A lone threonine, set on a helix between leucines and a run of glutamates, was the most distinctive residue of this binding site. The target was an RNA polymerase alpha subunit C-terminal domain-containing protein from Streptosporangiaceae, and the binder was an antibody Fv. All structures and binding effects described here were computed, not measured in a laboratory.

Target sequence: MSTLIRESAAVLVAQSGLPDDHPIKALPGLTWHATKPLEKANPPIIMVEDLAARTDDELLQIPQFGQRRLDMVKSALLAALTEIAEKREQEHT

Starting antibody: VH: EVQLLESGGGLVQPGGSLRLSCAASGFSLSVGIMMWVRQAPGKGLEWVSSIHLLVDLTFYADTVKGRFTISRDNSKNTLYLQMNSLRAEDTAVYYCARIKPSLSGSALYWGQGTLVTVSS VL: QSALTQPASVSGSPGQSITISCTGTSSNDLDEGYVSWYQQHPGKAPKLMIYDVNKRPSGVSNRFSGSKSGNTASLTISGLQAEDEADYYCSSFAGVFNRVFGTGTKVTVL

Folding the sequences together gives this model.
């Protein structure tokens, strides 16, 4: 629980290379528990561009969406970034 | 084919240091997610450390934080675990493993392990 | 780090089904994460059998299946065979990139 990802969710979305309309719930390793509070936000946070429109502090104000769930979303963004990078490495070898 | 080969294990006295190596082939350590997992004789698996290689983000179990350092050398395609201030309870077989994001963060590839014995 | 709780041993006869449980802790609640299962024969590295709660990697028999209900995950081995005799570990994300393993279960084929 003491793990810290210093980059904001917005930075990680930008680094991921995902299309703006990539659904958040399609990110690797996310369960509905992390995504449901985002879907209930006003306005709803559904696509990765919706994450990128918010600061981490703003995301943490969402009911039922604390640091643990933010860390899960960030981890999923990093995993997506890794998948894209690994596929690109395979194509060059 | 992906292969991971650990080395550098051995006998060391308490308080001593040891550096483990994990040579990777069949993929590049410039990207990806790797971890070290240990297993004390007759005991279960224990996560030790992870690294996200693209952004250089490192993670440690509380039992090793401050004593162990995970790193890599891309020119040698090798992952390292620097272990300092070793204790008897660090005695274990140490495995390196590659985490696959497409498998929800599960480790598909494992090395054979290298034994570290910390004894007076 | 807190280990996920598994029974120490489970046994079954060839051809039968067995189920191994894996229960989370307050700091490693399985309801909010994904679960994977590893098989380990003596002297060998762990092998991934199940990821994402209930998915099998290529090359893993469909005799192995997984499920999760609340804070408890289960691995079921149907059509039990002698080569299934091994240690089995569940694992989960305990936060970001942190991993936790279960205490391990020895499966004995009678």
């Amino acid at each position: 629980m003491s793990t810290l990802i210093r980059e904001s969710a917005a930075v990680l979305v930008a680094q991921s290379g995902l299309p703006d309309d990539h659904p958040i719930k399609a990110l690797p390793g996310l369960t509905w528990h992390a995504t449901k509070p985002l879907e209930k936000a006003n306005p709803p946070i559904i696509m990765v561009e919706d994450l990128a429109a918010r600061t981490d502090d703003e995301l943490l104000q969402i009911p039922q969406f604390g640091q643990r769930r933010l860390d899960m979303v960030k981890s999923a963004l990093l995993a997506a970034l890794t998948e894209i990078a690994e596929k690109r490495e395979q194509e060059h070898t | 084919e992906v292969q991971l080969l650990e080395s550098g294990g051995g006998l060391v006295q308490p308080g001593g240091s040891l550096r483990l190596s994990c040579a990777a082939s069949g993929f590049s350590l410039s990207v990806g997610i790797m971890m070290w997992v240990r297993q004390a004789p007759g005991k279960g698996l224990e996560w030790v450390s992870s690294i996200h290689l693209l952004v250089d983000l490192t993670f440690y179990a509380d039992t090793v934080k401050g004593r162990f350092t995970i790193s890599r050398d891309n020119s040698k395609n090798t992952l390292y675990l620097q272990m300092n201030s070793l204790r008897a309870e660090d005695t274990a077989v140490y495995y390196c493993a590659r985490i696959k994001p497409s498998l929800s963060g599960s480790a598909l590839y494992w090395g054979q392990g290298t034994l570290v014995t910390v004894s007076s | 780090q807190s280990a996920l709780t598994q029974p120490a041993s489970v046994s079954g006869s060839p051809g039968q089904s067995i189920t191994i449980s894996c229960t989370g802790t307050s700091s490693n609640d399985l309801d909010e994460g994904y679960v994977s299962w590893y098989q380990q024969h003596p002297g060998k590295a762990p092998k991934l059998m199940i990821y994402d709660v209930n998915k099998r990697p290529s090359g893993v028999s469909n005799r192995f299946s997984g499920s999760k209900s609340g804070n408890t995950a289960s691995l079921t081995i149907s059509g039990l065979q002698a080569e299934d005799e091994a240690d089995y570990y569940c694992s989960s994300f305990a936060g970001v990139f942190n991993r936790v393993f279960g205490t391990g279960t020895k499966v004995t084929v009678l």

Antibody residues are marked HC (heavy chain) or LC (light chain) and numbered sequentially along each chain. Unmarked residues, such as that threonine, Thr82, belong to the target. Each design was built on the baseline, the best design up to that point.

## Design 1: HC P101V

Against the starting baseline, HC P101V likely lost on binding by a wide margin. HC Pro101, in CDR-H3, had packed against Ala79, Thr82 and Glu83, but the valine version could not be placed reliably on the target. Proline's ring restricts the backbone, so it may have shaped the loop as well as fitting the helix.

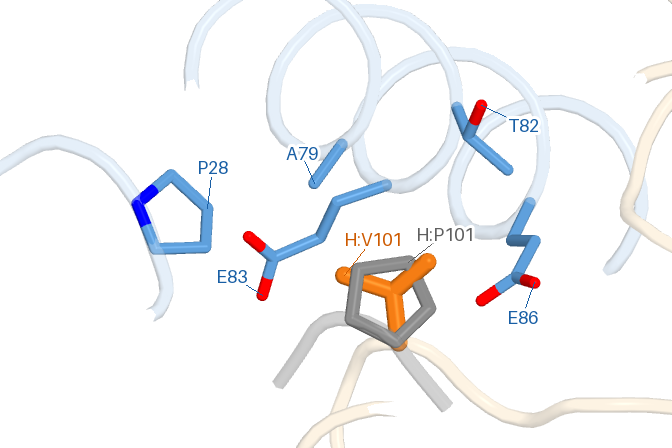
HC P101V near Ala79, Thr82 and Glu83, with the old side chain in gray, the new one in orange and target residues in blue. Only one of the repeated predictions is pictured each time, with dashes for its possible hydrogen bonds; the description keeps to bonds found in a majority of the models.

## Design 2: HC S28G, HC P101F, LC G33N

There was reason to expect that HC S28G, HC P101F and LC G33N together made binding much weaker. HC Ser28 had only grazed Glu89, and LC Gly33 had only grazed Thr31. No dependable pose emerged, and losing HC Pro101 was the natural suspect, given design 1.

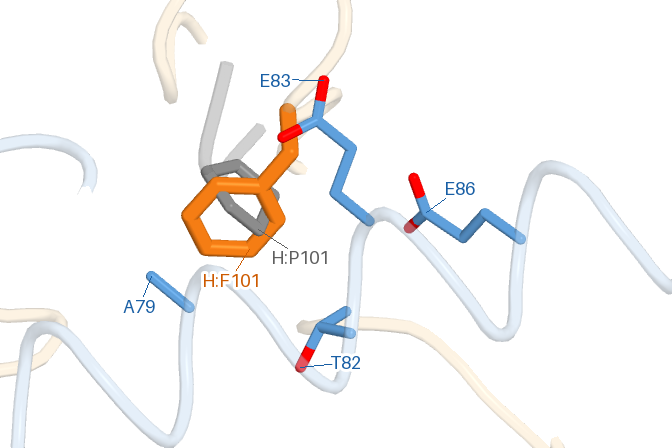
HC P101F beside Ala79, Thr82, Glu83 and Glu86.

## Design 3: HC L54Y, HC L57P

With HC L54Y and HC L57P, interaction with the target was predicted to be disfavored. These CDR-H2 leucines had rested on Leu81 and Ile5, respectively. The new binding mode was uncertain, leaving a bulky ring and a constrained backbone as possible causes.

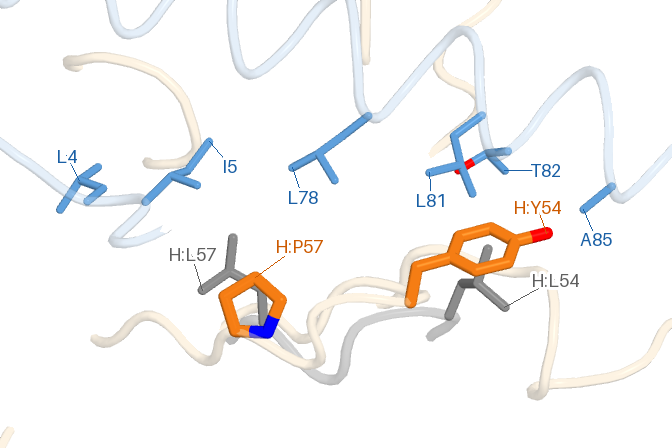
HC L54Y and HC L57P with Ile5, Leu78 and Leu81.

## Design 4: HC G32S, HC H52Q, LC Y34F

In the presence of HC G32S, HC H52Q and LC Y34F, modelled binding appeared enhanced, and this became the baseline. HC Ser32, in CDR-H1, added a hydrogen bond to Glu86, which glycine had hardly reached. HC Gln52 kept the histidine's hydrogen bonds to Thr82 and the Leu78 backbone.

LC Phe34, in CDR-L1, still lay against Gly29, Leu30 and Thr31, without the tyrosine's bond to the Leu30 backbone. A backbone bond from HC Ser102 to Glu83 also disappeared. The gain could not be assigned to any one mutation.

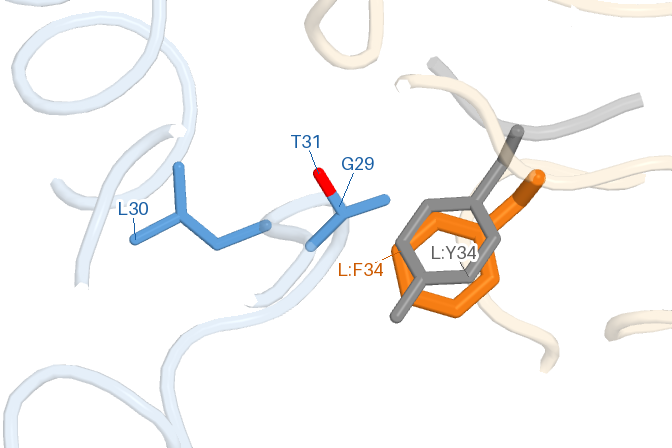
LC Y34F beside Gly29, Leu30 and Thr31.

## Design 5: HC L57I

Computationally, the binder carrying HC L57I bound more favorably than the baseline and replaced it. Leucine had packed on Ile5, whereas isoleucine, which branches closer to the backbone, met Leu78. HC Val31 gained a backbone hydrogen bond to Thr82, while LC Asp31 lost one to His33 and LC Glu32 lost a salt bridge to Arg68. A closer fit to the helix apparently outweighed those losses.

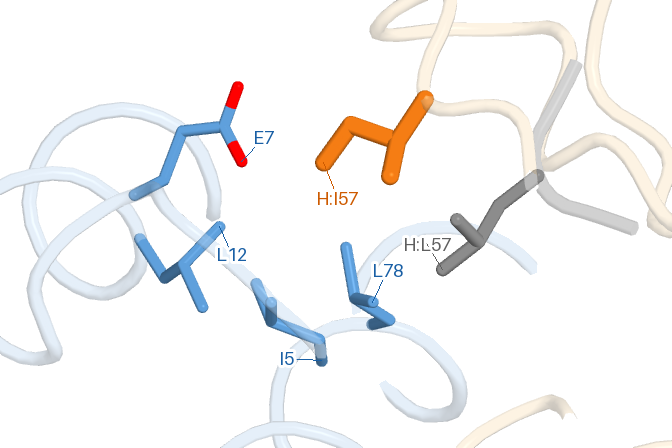
HC L57I among Ile5, Glu7, Leu12 and Leu78.

## Design 6: HC S32I, LC D29L, LC F34N

Against the baseline, HC S32I, LC D29L and LC F34N likely lost on binding. HC Ile32 packed on Glu86, which the serine by then only brushed, and LC Leu29 came just within reach of Arg68. However, LC Asn34 gave up nearly all the ring's contact with Gly29, Leu30 and Thr31, and HC hydrogen bonds to Leu78, Thr82 and Glu89 vanished. A small polar group was probably a poor cover for that loop.

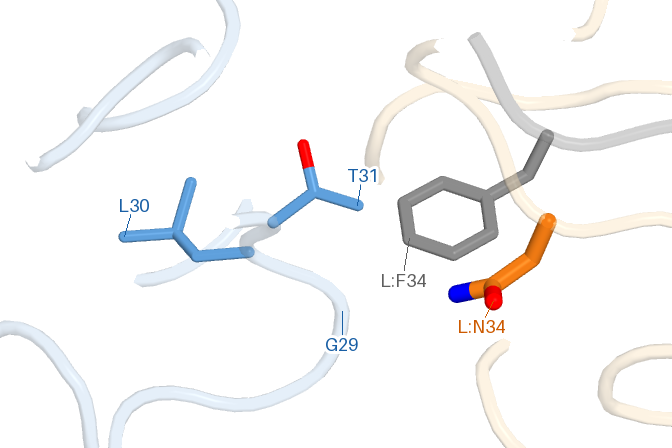
LC F34N opposite Gly29, Leu30 and Thr31.

## Design 7: HC S104G

There was reason to expect that HC S104G made binding neither stronger nor weaker, so the baseline stayed. The CDR-H3 serine had scarcely met Gly29, and glycine made no lasting contact, suggesting a dispensable side chain. LC Glu32 regained its salt bridge to Arg68 without evident benefit.

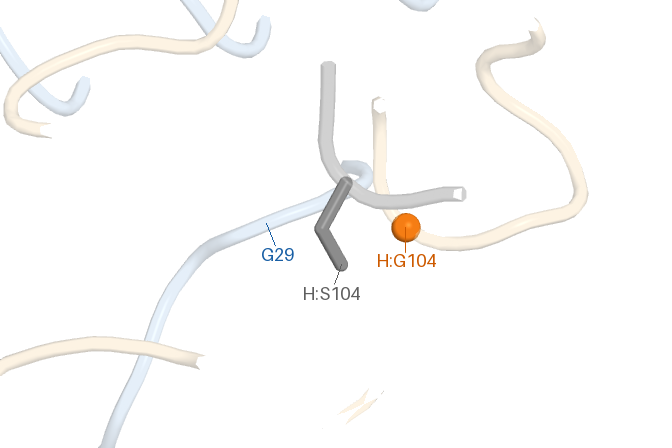
HC S104G near Gly29.

## Design 8: HC V31R, HC R98N

Under the HC V31R and HC R98N variant, predicted interaction was disfavored. HC Arg31 kept the valine's contacts with Thr82 and Ala85 but no longer packed on Glu86. HC Asn98 lost the arginine's salt bridge to that same glutamate, and HC Ser28 lost a hydrogen bond to Glu89. Placing a positive charge elsewhere near the acidic patch did not seem to compensate.

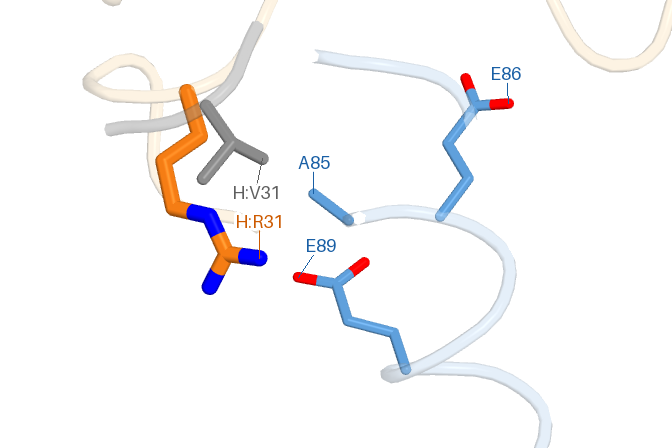
HC V31R with Ala85, Glu86 and Glu89.

## Design 9: HC S102E, LC F97Q

In the presence of HC S102E and LC F97Q, computed binding appeared diminished. HC Ser102 had lightly touched Glu83, and glutamate put a negative charge close to both Glu83 and Glu86. In CDR-L3, LC Gln97 contacted Leu4, whereas phenylalanine had covered Leu78. Charge repulsion and lost hydrophobic packing were both plausible costs.

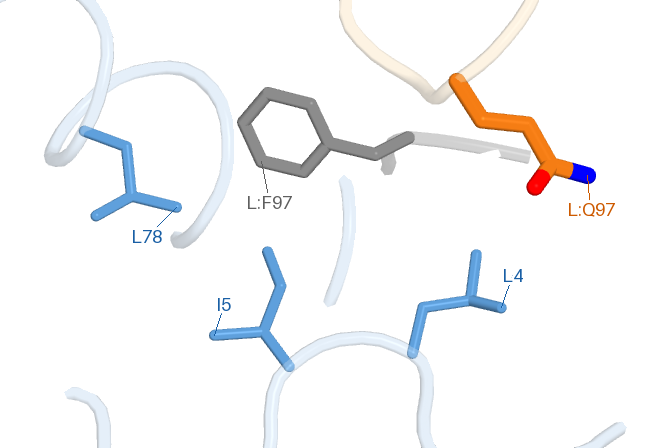
LC F97Q with Leu4, Ile5 and Leu78.

## Design 10: HC V31I, HC V55L

Computationally, the binder carrying HC V31I and HC V55L compared favorably with the baseline and took its place. HC Ile31 retained the contacts with Thr82, Ala85 and Glu86 and extended to Glu89. HC Leu55 packed on Gln15, Leu78 and Leu81, which valine had only skimmed. Each mutation added one carbon, and together they probably filled spare room.

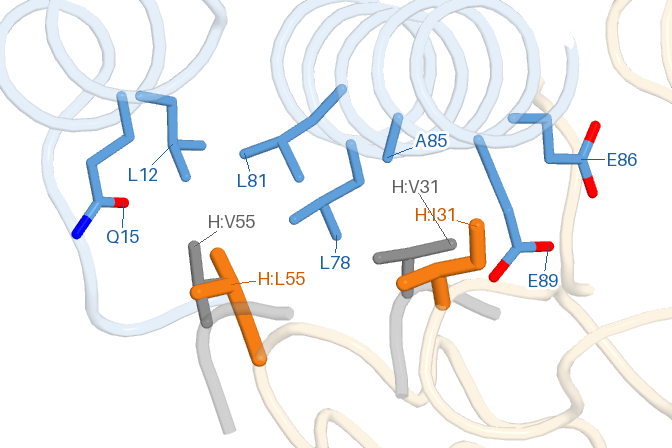
HC V31I and HC V55L with Gln15, Leu78, Leu81, Ala85, Glu86 and Glu89.

## Design 11: HC I31K, HC L54R

Against the baseline, HC I31K and HC L54R likely lost heavily on binding. Of the isoleucine's contacts, HC Lys31 kept only Ala85. HC Arg54 stayed on Leu81 and added a hydrogen bond to the Gln15 backbone, but HC Gln52 lost its bond to Leu78. Long, charged side chains seemed poor substitutes for compact packing, even near glutamates.

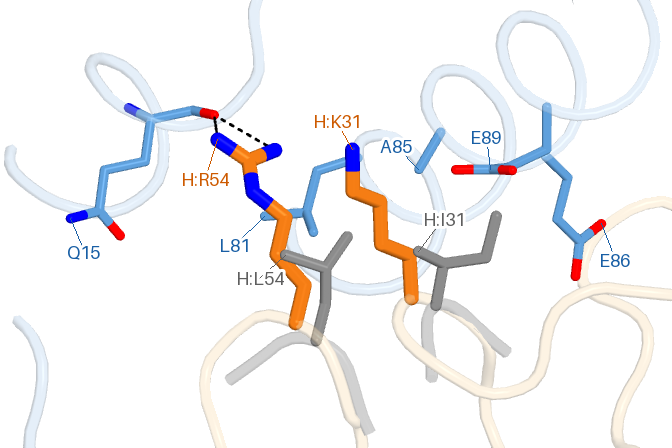
HC I31K and HC L54R with Gln15, Leu81, Ala85, Glu86 and Glu89.

## Design 12: HC Q52N

There was reason to expect that HC Q52N made binding far weaker. Glutamine had linked the Leu78 backbone and Thr82, while asparagine yielded no trustworthy pose. Its amide sits one carbon closer to the backbone, so it may have lacked the reach that both glutamine and histidine had offered.

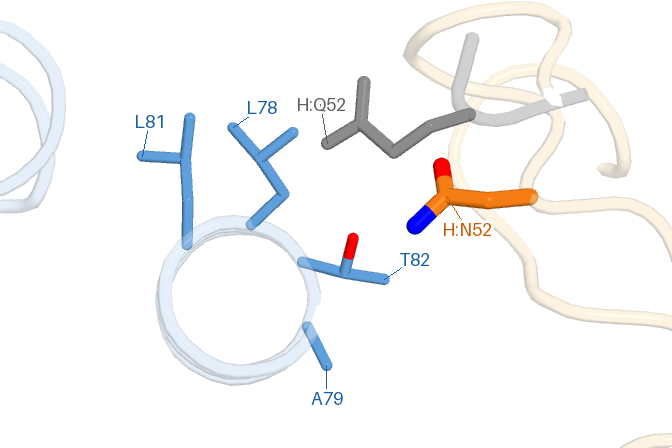
HC Q52N beside Leu78 and Thr82.

## Design 13: HC K100Q, HC S104G, LC N28D

With HC K100Q, HC S104G and LC N28D, predicted interaction was essentially unaffected, and the baseline was kept. HC Gln100 gave up the lysine's salt bridge to Glu86, HC Gly104 dropped a faint contact with Gly29, and LC Asp28 newly brushed Arg68. The bridge may have been expendable because HC Arg98 also paired with Glu86, though offsetting effects were possible.

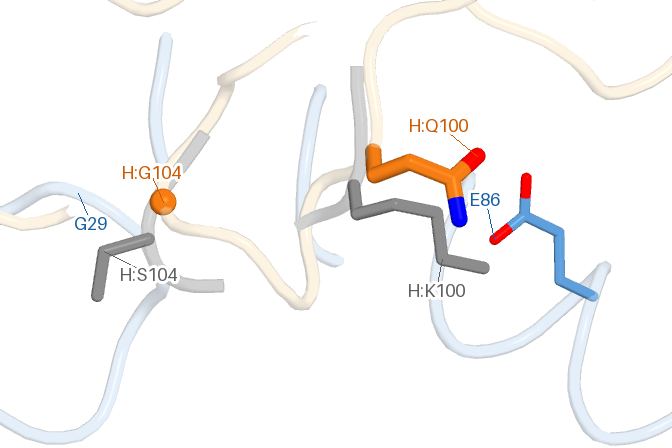
HC K100Q and HC S104G with Glu86 and Gly29.

## Design 14: HC L54W, LC D31N

In the presence of HC L54W and LC D31N, modelled binding appeared greatly diminished. LC Asn31 grazed His33 just as aspartate had. HC Trp54 reached Ala85 as well as Leu81, but HC Ile31 and HC Gln52 lost their hydrogen bonds to the Thr82 and Leu78 pair, and LC Phe34 left Leu30. The large ring may have pushed the antibody out of position.

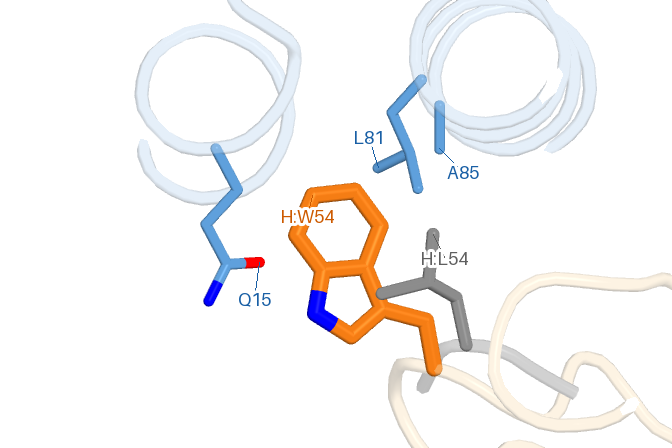
HC L54W with Gln15, Leu81 and Ala85.

## Design 15: HC L54F, HC L55P, HC F59L

Computationally, the binder carrying HC L54F, HC L55P and HC F59L bound much less favorably than the baseline. The two leucines had together covered Gln15, Leu78 and Leu81, and HC Phe59 had rested on Thr3 and Ile5. All three mutations kept CDR-H2 nonpolar, suggesting that shape mattered, but no reliable pose was available to confirm it.

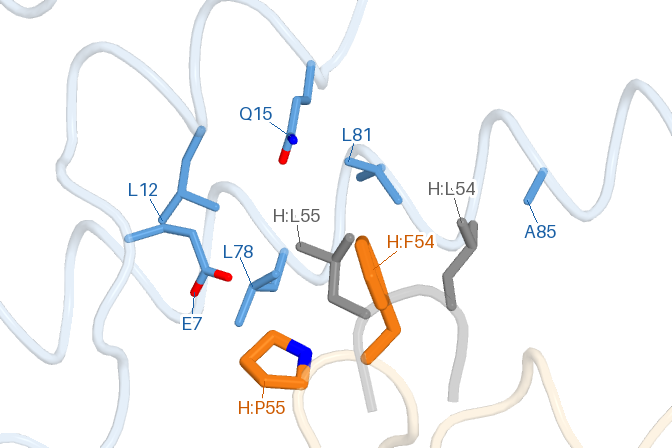
HC L55P and HC L54F near Gln15, Leu78 and Leu81.

## Design 16: LC G95N

Against the baseline, LC G95N likely won on binding, and it was carried forward. The CDR-L3 glycine had made only marginal contact with Ser75, whereas asparagine formed a hydrogen bond to it. A short amide suits a serine hydroxyl, and this added bond was the simplest explanation.

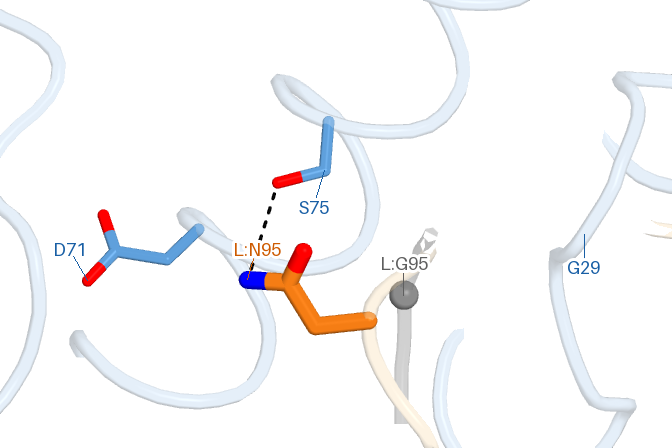
LC G95N with Gly29, Asp71 and Ser75.

## Design 17: HC L54E, HC P101S, HC S102E

There was reason to expect that HC L54E, HC P101S and HC S102E made binding much weaker. HC Glu54 laid a charge against hydrophobic Leu81, and HC Glu102 brought another close to acidic Glu83. HC Ser101 hydrogen-bonded to the Ala79 backbone but lost the proline's packing on Pro28, Thr82 and Glu83. With hydrogen bonds to Leu78 and Thr82 also gone, all three mutations were possible contributors.

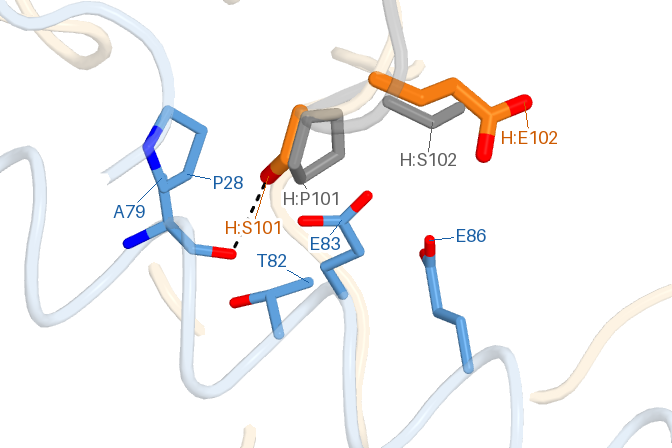
HC P101S and HC S102E with Pro28, Ala79, Thr82, Glu83 and Glu86.

## Design 18: HC I31R, HC L55H

Under the HC I31R and HC L55H variant, interaction was predicted to be strongly disfavored. HC His55 hydrogen-bonded to Gln15 and packed on Leu78 and Leu81, so it remained well engaged. HC Arg31 held only Ala85, losing Thr82, Glu86 and Glu89. This resembled design 11 and cast suspicion on the basic residue, although it was never tested alone.

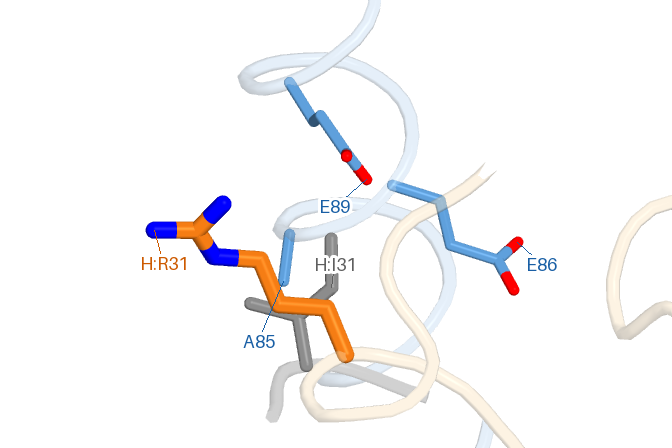
HC I31R with Ala85, Glu86 and Glu89.

## What the target wanted from a binder

Design 16 was the best overall, with a confidently modelled interface and far better predicted binding than the start. It carried HC V31I, G32S, H52Q, V55L and L57I, together with LC Y34F and G95N.

Final antibody: VH: EVQLLESGGGLVQPGGSLRLSCAASGFSLSISIMMWVRQAPGKGLEWVSSIQLLLDITFYADTVKGRFTISRDNSKNTLYLQMNSLRAEDTAVYYCARIKPSLSGSALYWGQGTLVTVSS VL: QSALTQPASVSGSPGQSITISCTGTSSNDLDEGFVSWYQQHPGKAPKLMIYDVNKRPSGVSNRFSGSKSGNTASLTISGLQAEDEADYYCSSFANVFNRVFGTGTKVTVL

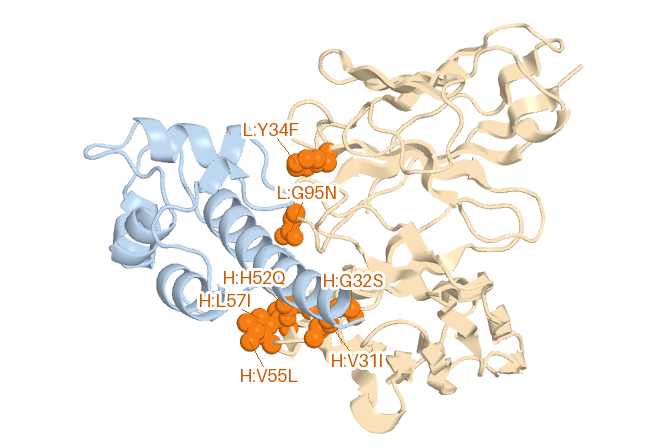
The final complex, with the target in pale blue, the binder in pale orange and side chains that differ from the start as orange spheres.

The predictions favored a close fit along the helix from Ser75 to Glu89. At its center, they favored HC Pro101 against Ala79 and Thr82, and a polar residue at HC 52 long enough to bond with both Thr82 and the Leu78 backbone. Medium-sized aliphatic side chains at HC 31, 54, 55 and 57 covered the surrounding surface, notably Leu78, Leu81 and Ala85. The best design also had LC Asn95 bonded to Ser75, aromatic rings at LC 34 on the Gly29 to Thr31 loop and at LC 97 on Leu78, and HC Arg98 paired with Glu86. HC Ser104, and perhaps HC Lys100, mattered less.

The clearest changes to avoid were replacing HC Pro101 and shortening HC Gln52. The predictions also ran against basic residues at HC 31, aromatic or charged residues at HC 54, proline in CDR-H2 and glutamate at HC 102, though these were only seen alongside other mutations.